The starting design is an 89-residue helical minibinder that lays its first, second and fourth helices against a winged helix-turn-helix transcriptional regulator from Paenibacillus.

The target's sequence: MIGGRWKMRIMYQLTRQEVIRYGELKRRIPNITHKVLSSKLKELEESNIVNRKEYRQTPPRVEYSLTPRGRTLMPILEAMCKWGMHNLPK

The starting binder's sequence: SAHEKFLMRVFLAMAKAPDKEVENVFKNPAKKVFQIFGVPKKEAKKMGKRAAKFITRLIKKNAKKLSVKQILERIVDFGDELLDEYANQ

Every structure and binding outcome described here comes from computational prediction, with nothing measured.

Target residues are always marked as such, and all others belong to the binder. On helix 1, V10, A13 and M14 gather around target W83, while F6 lies against target C81, G84, M85 and L88. Helix 2 runs a nonpolar stripe from V25 to F37, covering target I76, M80 and M8 among others. On helix 4, E73 and D77 form salt bridges with target R9, D80 hydrogen bonds to the backbone of target K7, M8 and R9, and K69 sits near target R16. Each trial modifies the best design so far, and its substitutions carry forward only if it improves on that design.

Trial 1 changes A to R at position 17 and A to E at position 87. With these substitutions, predicted affinity climbs. Both alanines only graze the target, whereas R17 reaches from its loop to lie against target W83, and E87 forms a salt bridge with target K7 and a hydrogen bond to the backbone of target G4. Either longer side chain could supply the gain, which comes despite E21 losing its hydrogen bond to target W83. Both are kept.

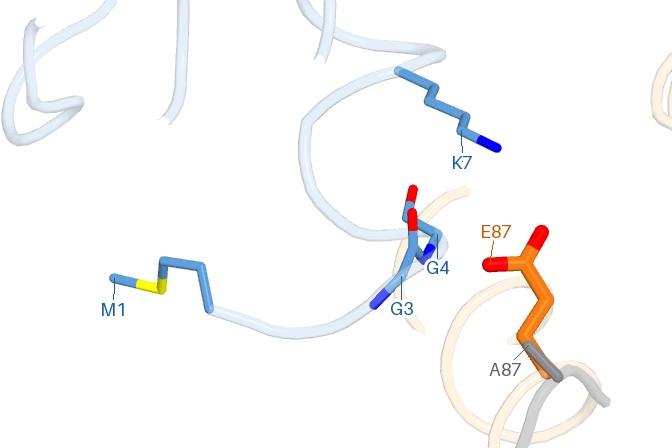
A to E at position 87, with the old side chain in gray, the new one in orange, and target M1, G3, G4 and K7 in blue. These views use one predicted model apiece and draw its polar contacts as dashes; a bond that most other predictions lack is treated as absent in the text.

In trial 2, changing F to L at position 6 and D to W at position 80 is predicted to reduce affinity compared with the best design so far. L6 retains little of the ring's packing. D80 bonds to the backbone of target W6 through R9, at the start of a helix, where exposed amide groups typically welcome a carboxylate. Tryptophan cannot play that part, and it ends up against target P68 as the binder shifts.

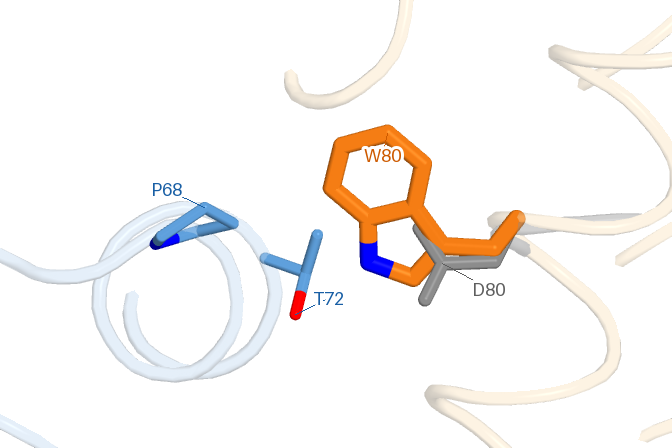
D to W at position 80 near target P68 and T72, with the old binder overlaid on the new pose.

Trial 3 changes R to K at position 9 and M to R at position 14. Versus the best design so far, this variant is predicted to be the weaker binder. Binder R9 rests on target L88 and bonds to the backbone of target P89, but K9 finds no lasting partner. R14 gives up methionine's contact with target W83, as do A13 and R17, suggesting a looser hold on that ring.

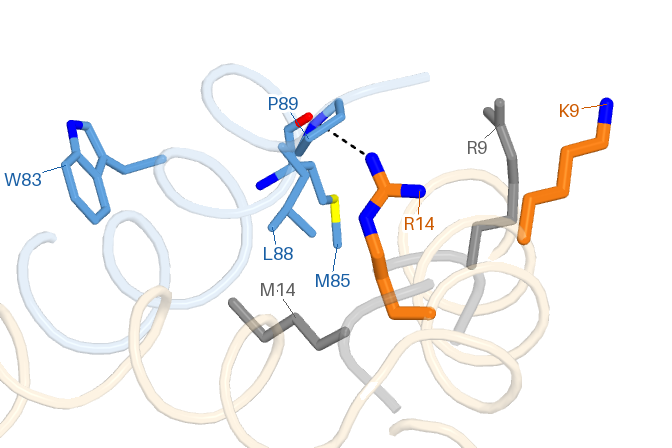
M to R at position 14 and R to K at position 9, with target W83, M85, L88 and P89.

Where trial 4 changes R to T at position 17 and P to I at position 29, modelled affinity slips. T17 still meets target W83, and I29 keeps target P75 and I76 while losing target A79. These modest differences do not clearly explain the result.

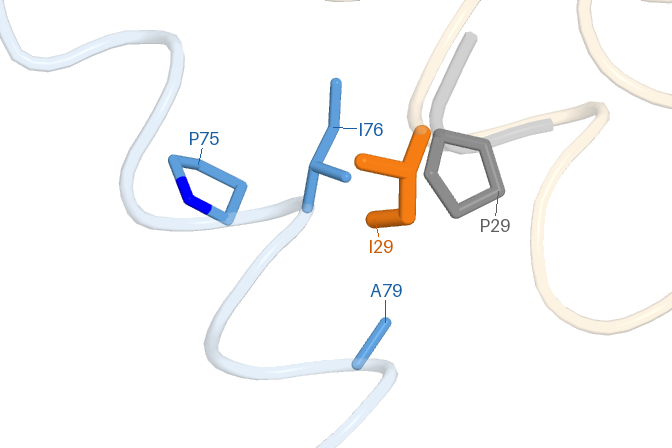
P to I at position 29, with target P75, I76 and A79.

Trial 5, with P to W at position 29 and D to L at position 84, is expected to lower affinity. W29 loses target A79 but adds a hydrogen bond to the backbone of target L73, and L84 settles on target G4, which aspartate only brushed. Elsewhere, V33 leaves target P75 and L72 leaves target M80, so the bulky ring may unsettle the surrounding packing.

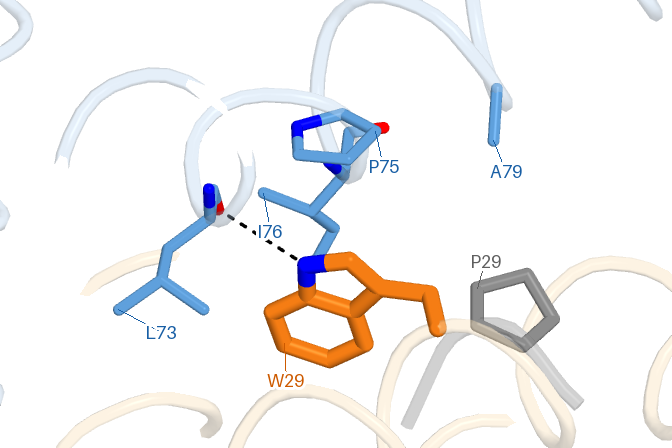
P to W at position 29, with target L73, P75, I76 and A79.

Trial 6 changes L to F at position 72 and V to D at position 76, giving what is predicted to be a weaker binder than the best design so far. The binder moves, and F72 keeps target L77 and M80 while trading target Y12 for target L73 and I76. V76 had nestled among target M8, R9 and Y12, but D76 hardly reaches the target. The cost of burying a charge is a plausible cause.

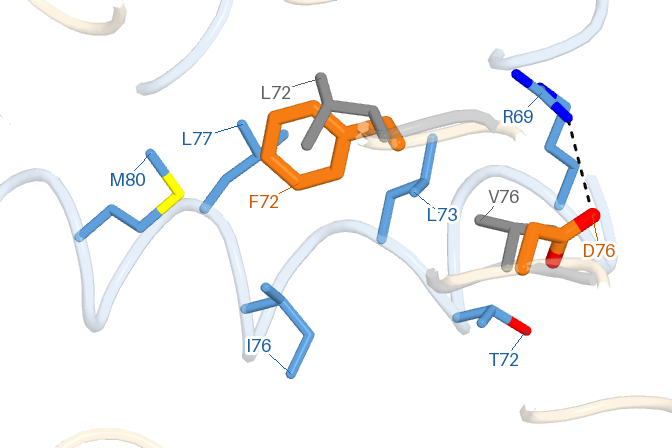
L to F at position 72 and V to D at position 76 near target R69, T72, L73, I76, L77 and M80, with the old binder overlaid on the new pose.

When trial 7 changes V to Y at position 10 and K to F at position 69, computed affinity falls. Y10 exchanges target W83 for target M80, C81, G84 and L88, while F69 moves from beside target R16 to target K7, M8, M11 and L44. Meanwhile F6 loses target C81, G84 and M85. The new aromatic contacts seem to come at the expense of existing ones.

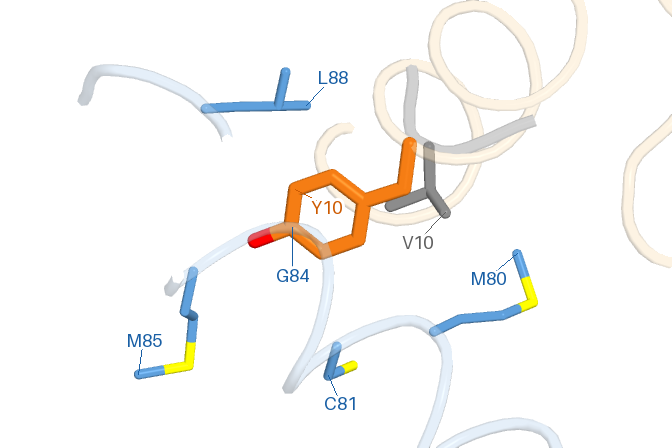
V to Y at position 10 near target M80, C81, G84, M85 and L88, with the old binder overlaid on the new pose.

In trial 8, changing R to F at position 9 and V to F at position 10 is predicted to reduce affinity sharply. The old residues engage target L88, P89 and W83, but the variant cannot be placed reliably on the target. Two adjacent rings may crowd helix 1's face, though there are no dependable contacts to confirm it.

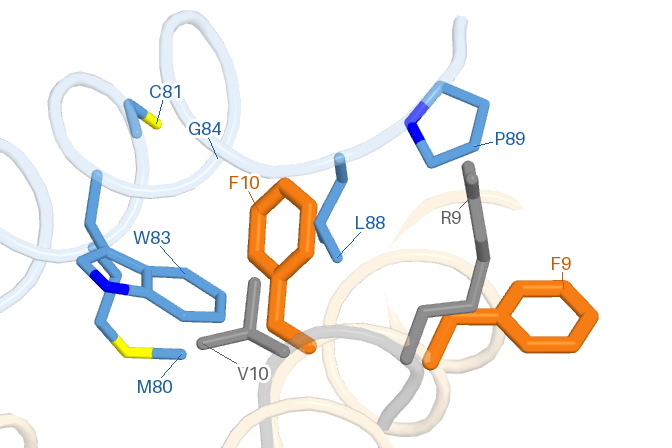
R to F at position 9 and V to F at position 10, with target M80, C81, W83, G84, L88 and P89.

Trial 9 changes K to N at position 69 and E to I at position 73. Versus the best design so far, this variant is predicted to be the stronger binder. Neutral N69 removes a positive charge from beside target R16 and hydrogen bonds to target Y12. I73 lies against target R9 and Y12 as glutamate did, but with a wholly nonpolar side chain. Reduced repulsion, better packing or both may be responsible, and both substitutions carry forward.

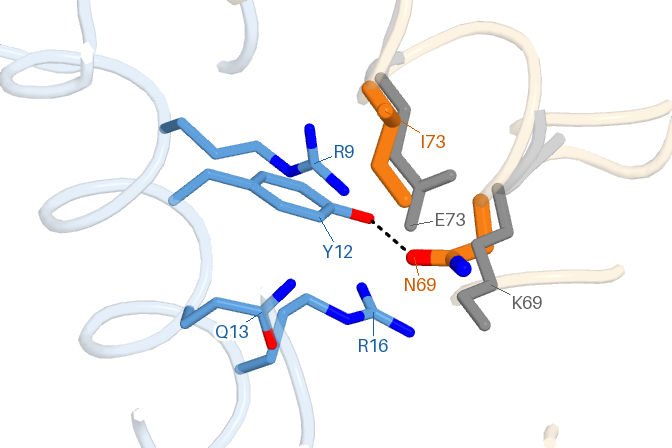
K to N at position 69 and E to I at position 73, with target R9, Y12, Q13 and R16.

Where trial 10 changes N to V at position 69 and D to E at position 80, predicted affinity drops steeply. Valine cannot make the hydrogen bond to target Y12. E80 loses aspartate's backbone bonds and merely skims target R69 as the binder shifts. Since the charge is unchanged, side-chain length may matter at position 80, although V69 could share the blame.

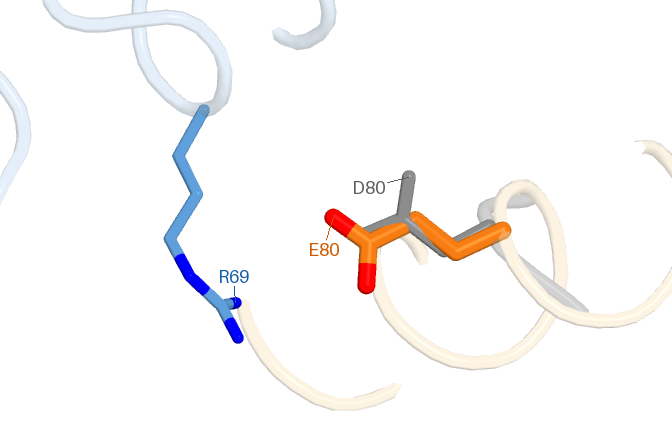
D to E at position 80 near target R69, with the old binder overlaid on the new pose.

Trial 11, with F to L at position 26 and N to G at position 69, is expected to weaken binding greatly. F26 spans target I76 and M80, whereas leucine reaches only the methionine. G69 forfeits the hydrogen bond to target Y12, and glycine's flexibility may also destabilize helix 4.

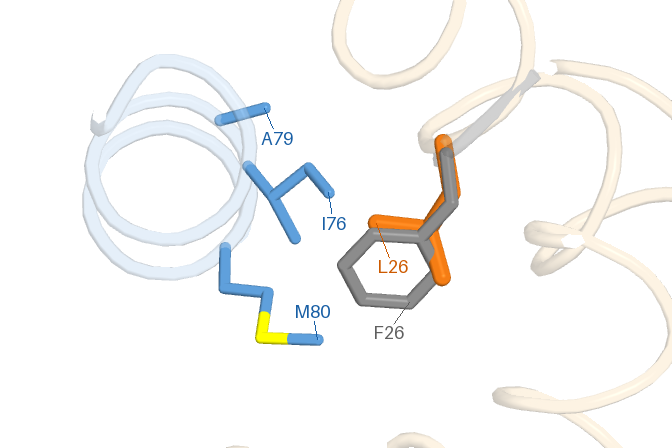
F to L at position 26, with target I76, A79 and M80.

Trial 12 changes F to L at position 26 and I to E at position 73, and the variant is modelled as weaker than the best design so far. L26 again loses target I76. E73 keeps isoleucine's partners and forms a salt bridge with target R9, yet the pair still falls short. The milder decline than in trial 11 suggests that G69 costs more than E73.

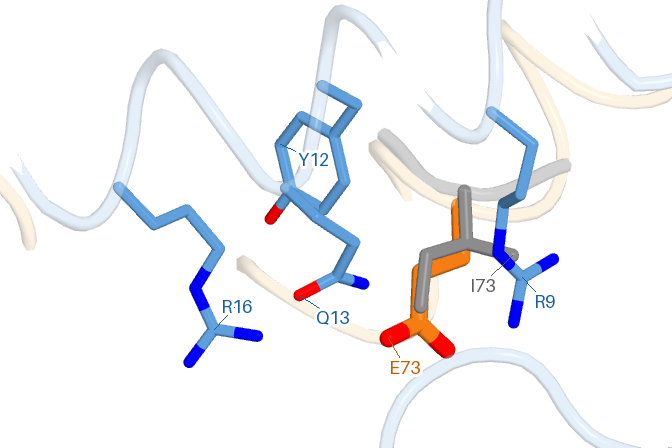
I to E at position 73, with target R9, Y12, Q13 and R16.

When trial 13 changes P to L at position 29 and L to N at position 58, computed affinity rises. L29 keeps target P75 and I76 and loses target A79, just as I29 did, while position 58 on helix 3 has no persistent target contact before or after. These contacts leave the gain unexplained. Leucine may suit helix 2 better, and L7 and I36 newly reach target C81 and I49, respectively. Both substitutions are retained.

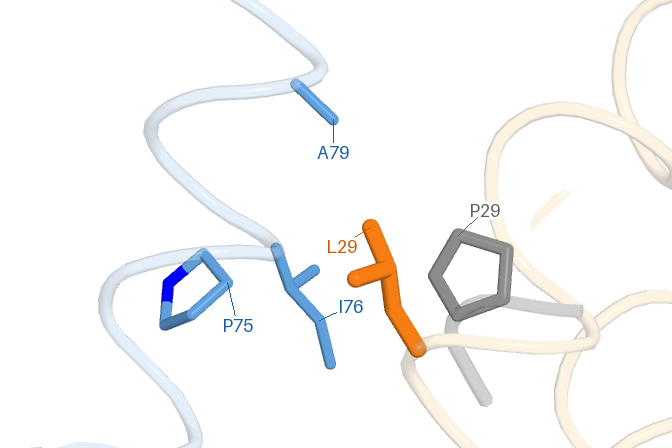
P to L at position 29, with target P75, I76 and A79.

In trial 14, changing A to Y at position 13 and D to W at position 80 is predicted to cut affinity substantially. Y13 extends alanine's contact with target W83 to target L88 and P89. However, W80 again abandons the backbone bonds, meeting target P68 and T72 in a displaced complex. This repeat of trial 2's pattern points toward the loss of aspartate.

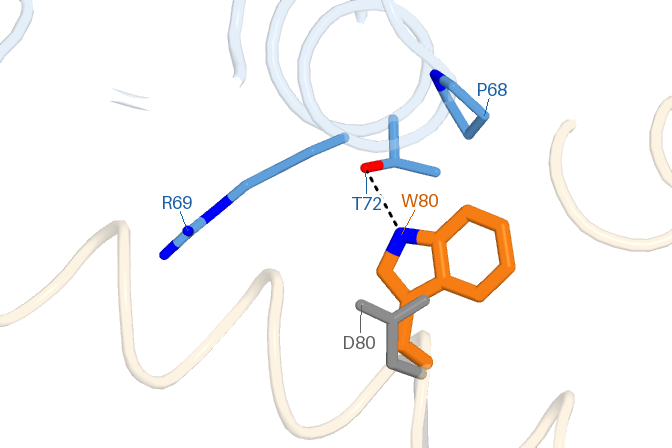
D to W at position 80 near target P68, R69 and T72, with the old binder overlaid on the new pose.

Trial 15 changes A to L at position 13 and V to N at position 33. Against the best design so far, this is expected to be much the weaker binder. L13 adds target N87 and L88, but the binder moves. V33 had fitted against target M8, T72 and L73, while N33 makes only glancing contacts. A polar amide probably suits that largely nonpolar patch poorly.

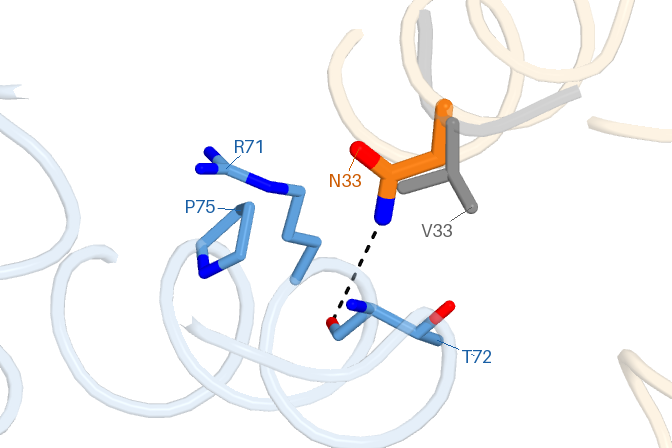
V to N at position 33 near target R71, T72 and P75, with the old binder overlaid on the new pose.

Where trial 16 changes R to Y at position 9 and V to Y at position 33, predicted affinity plunges. No trustworthy bound arrangement emerges, as in trial 8, which also put a ring at position 9. Losing arginine's bond to target P89 may matter, or tyrosine may be too large for valine's place beside target M8.

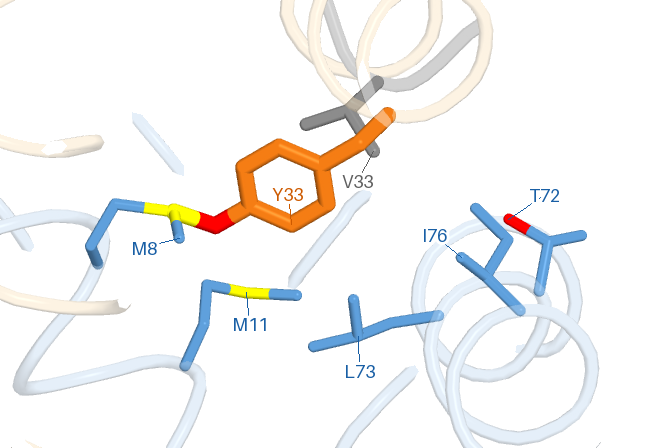
V to Y at position 33, with target M8, M11, T72, L73 and I76.

Trial 17, with M to F at position 14 and L to P at position 29, is predicted to reduce affinity. F14 still touches target W83 and P29 regains target A79, but L7 leaves target C81 and R17 loses a hydrogen bond to target N87. The result fits a preference for leucine over proline, without separating it from the effect of F14.

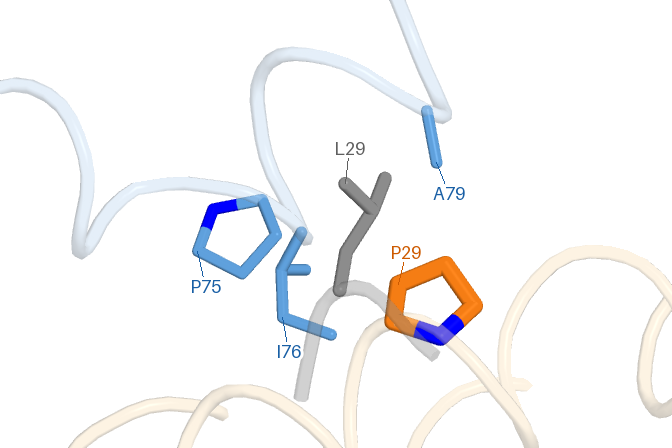
L to P at position 29, with target P75, I76 and A79.

Trial 18 changes F to L at position 11 and I to D at position 73, and the variant is computed to be far weaker than the best design so far. L11 stays on target M80. D73 gains a salt bridge and a backbone hydrogen bond with target R9, but surrenders the packing against target R9 and Y12. F6 also loses target M85 and L88. Charge pairing apparently cannot make up for the lost packing.

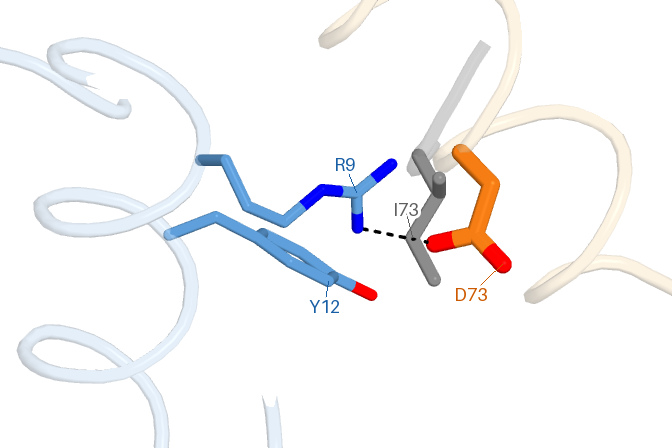
I to D at position 73, with target R9 and Y12.

When trial 19 changes R to G at position 17 and E to R at position 21, modelled affinity falls sharply. Glycine has no side chain to cover target W83 or bond to target N87. E21 only grazed target W83, and R21 makes no stable contact, so an arginine there does not appear to replace the one in the loop.

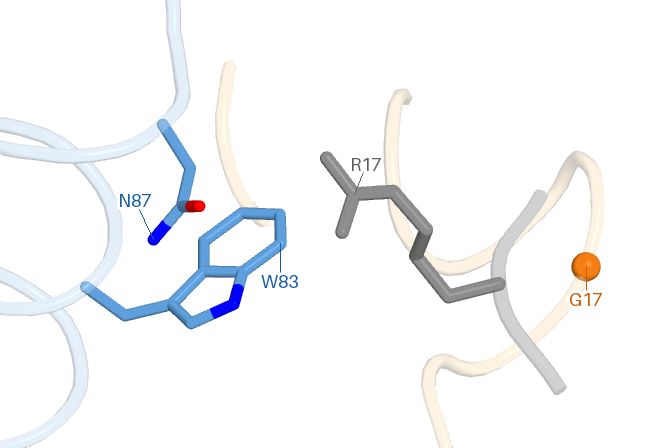
R to G at position 17, with target W83 and N87.

The best design overall comes from trial 13 and is predicted to bind far more strongly than the start. Its new residues are R17, L29, N58, N69, I73 and E87.

Its sequence: SAHEKFLMRVFLAMAKRPDKEVENVFKNLAKKVFQIFGVPKKEAKKMGKRAAKFITRNIKKNAKKLSVNQILIRIVDFGDELLDEYENQ

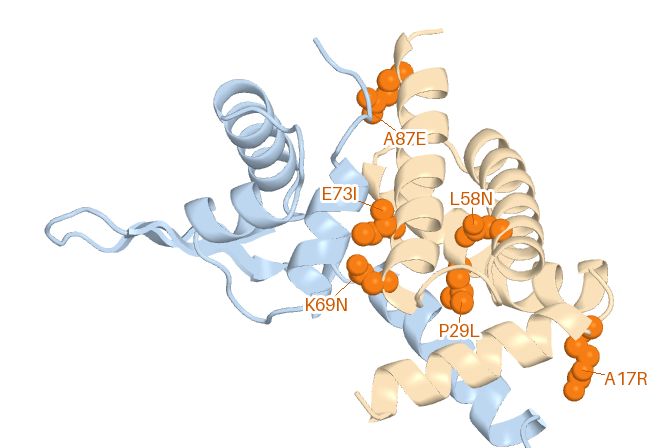
The whole final complex, with the target in pale blue, the binder in pale orange, and side chains that differ from the start as orange spheres.

The predictions favor a closely fitted nonpolar face with well-placed polar groups around it, although paired substitutions make each single-position preference an inference. Target W83 is enclosed by V10, A13, M14 and the long side chain of R17, with F6 and binder R9 holding the nearby target L88. Along helix 2, the favored side chains are an aromatic ring at 26, leucine at 29 and a compact hydrophobe at 33, while F34 and F37 cover target M8. Helix 4 does best with aliphatic residues at 72, 73 and 76 around target Y12, and a neutral hydrogen-bonding residue at 69. Aspartate at 80 engages the backbone of target W6 through R9, and D77 and E87 pair with target R9 and K7, respectively.

The predictions disfavor replacing D80, even with glutamate, and putting glycine at 17 or 69. They also weigh against polar residues at 33, 73 or 76, and against new aromatic bulk at 9, 10, 13 or 33. On this target, an added contact or salt bridge is unlikely to help if it costs the packing or backbone hydrogen bonds already in place.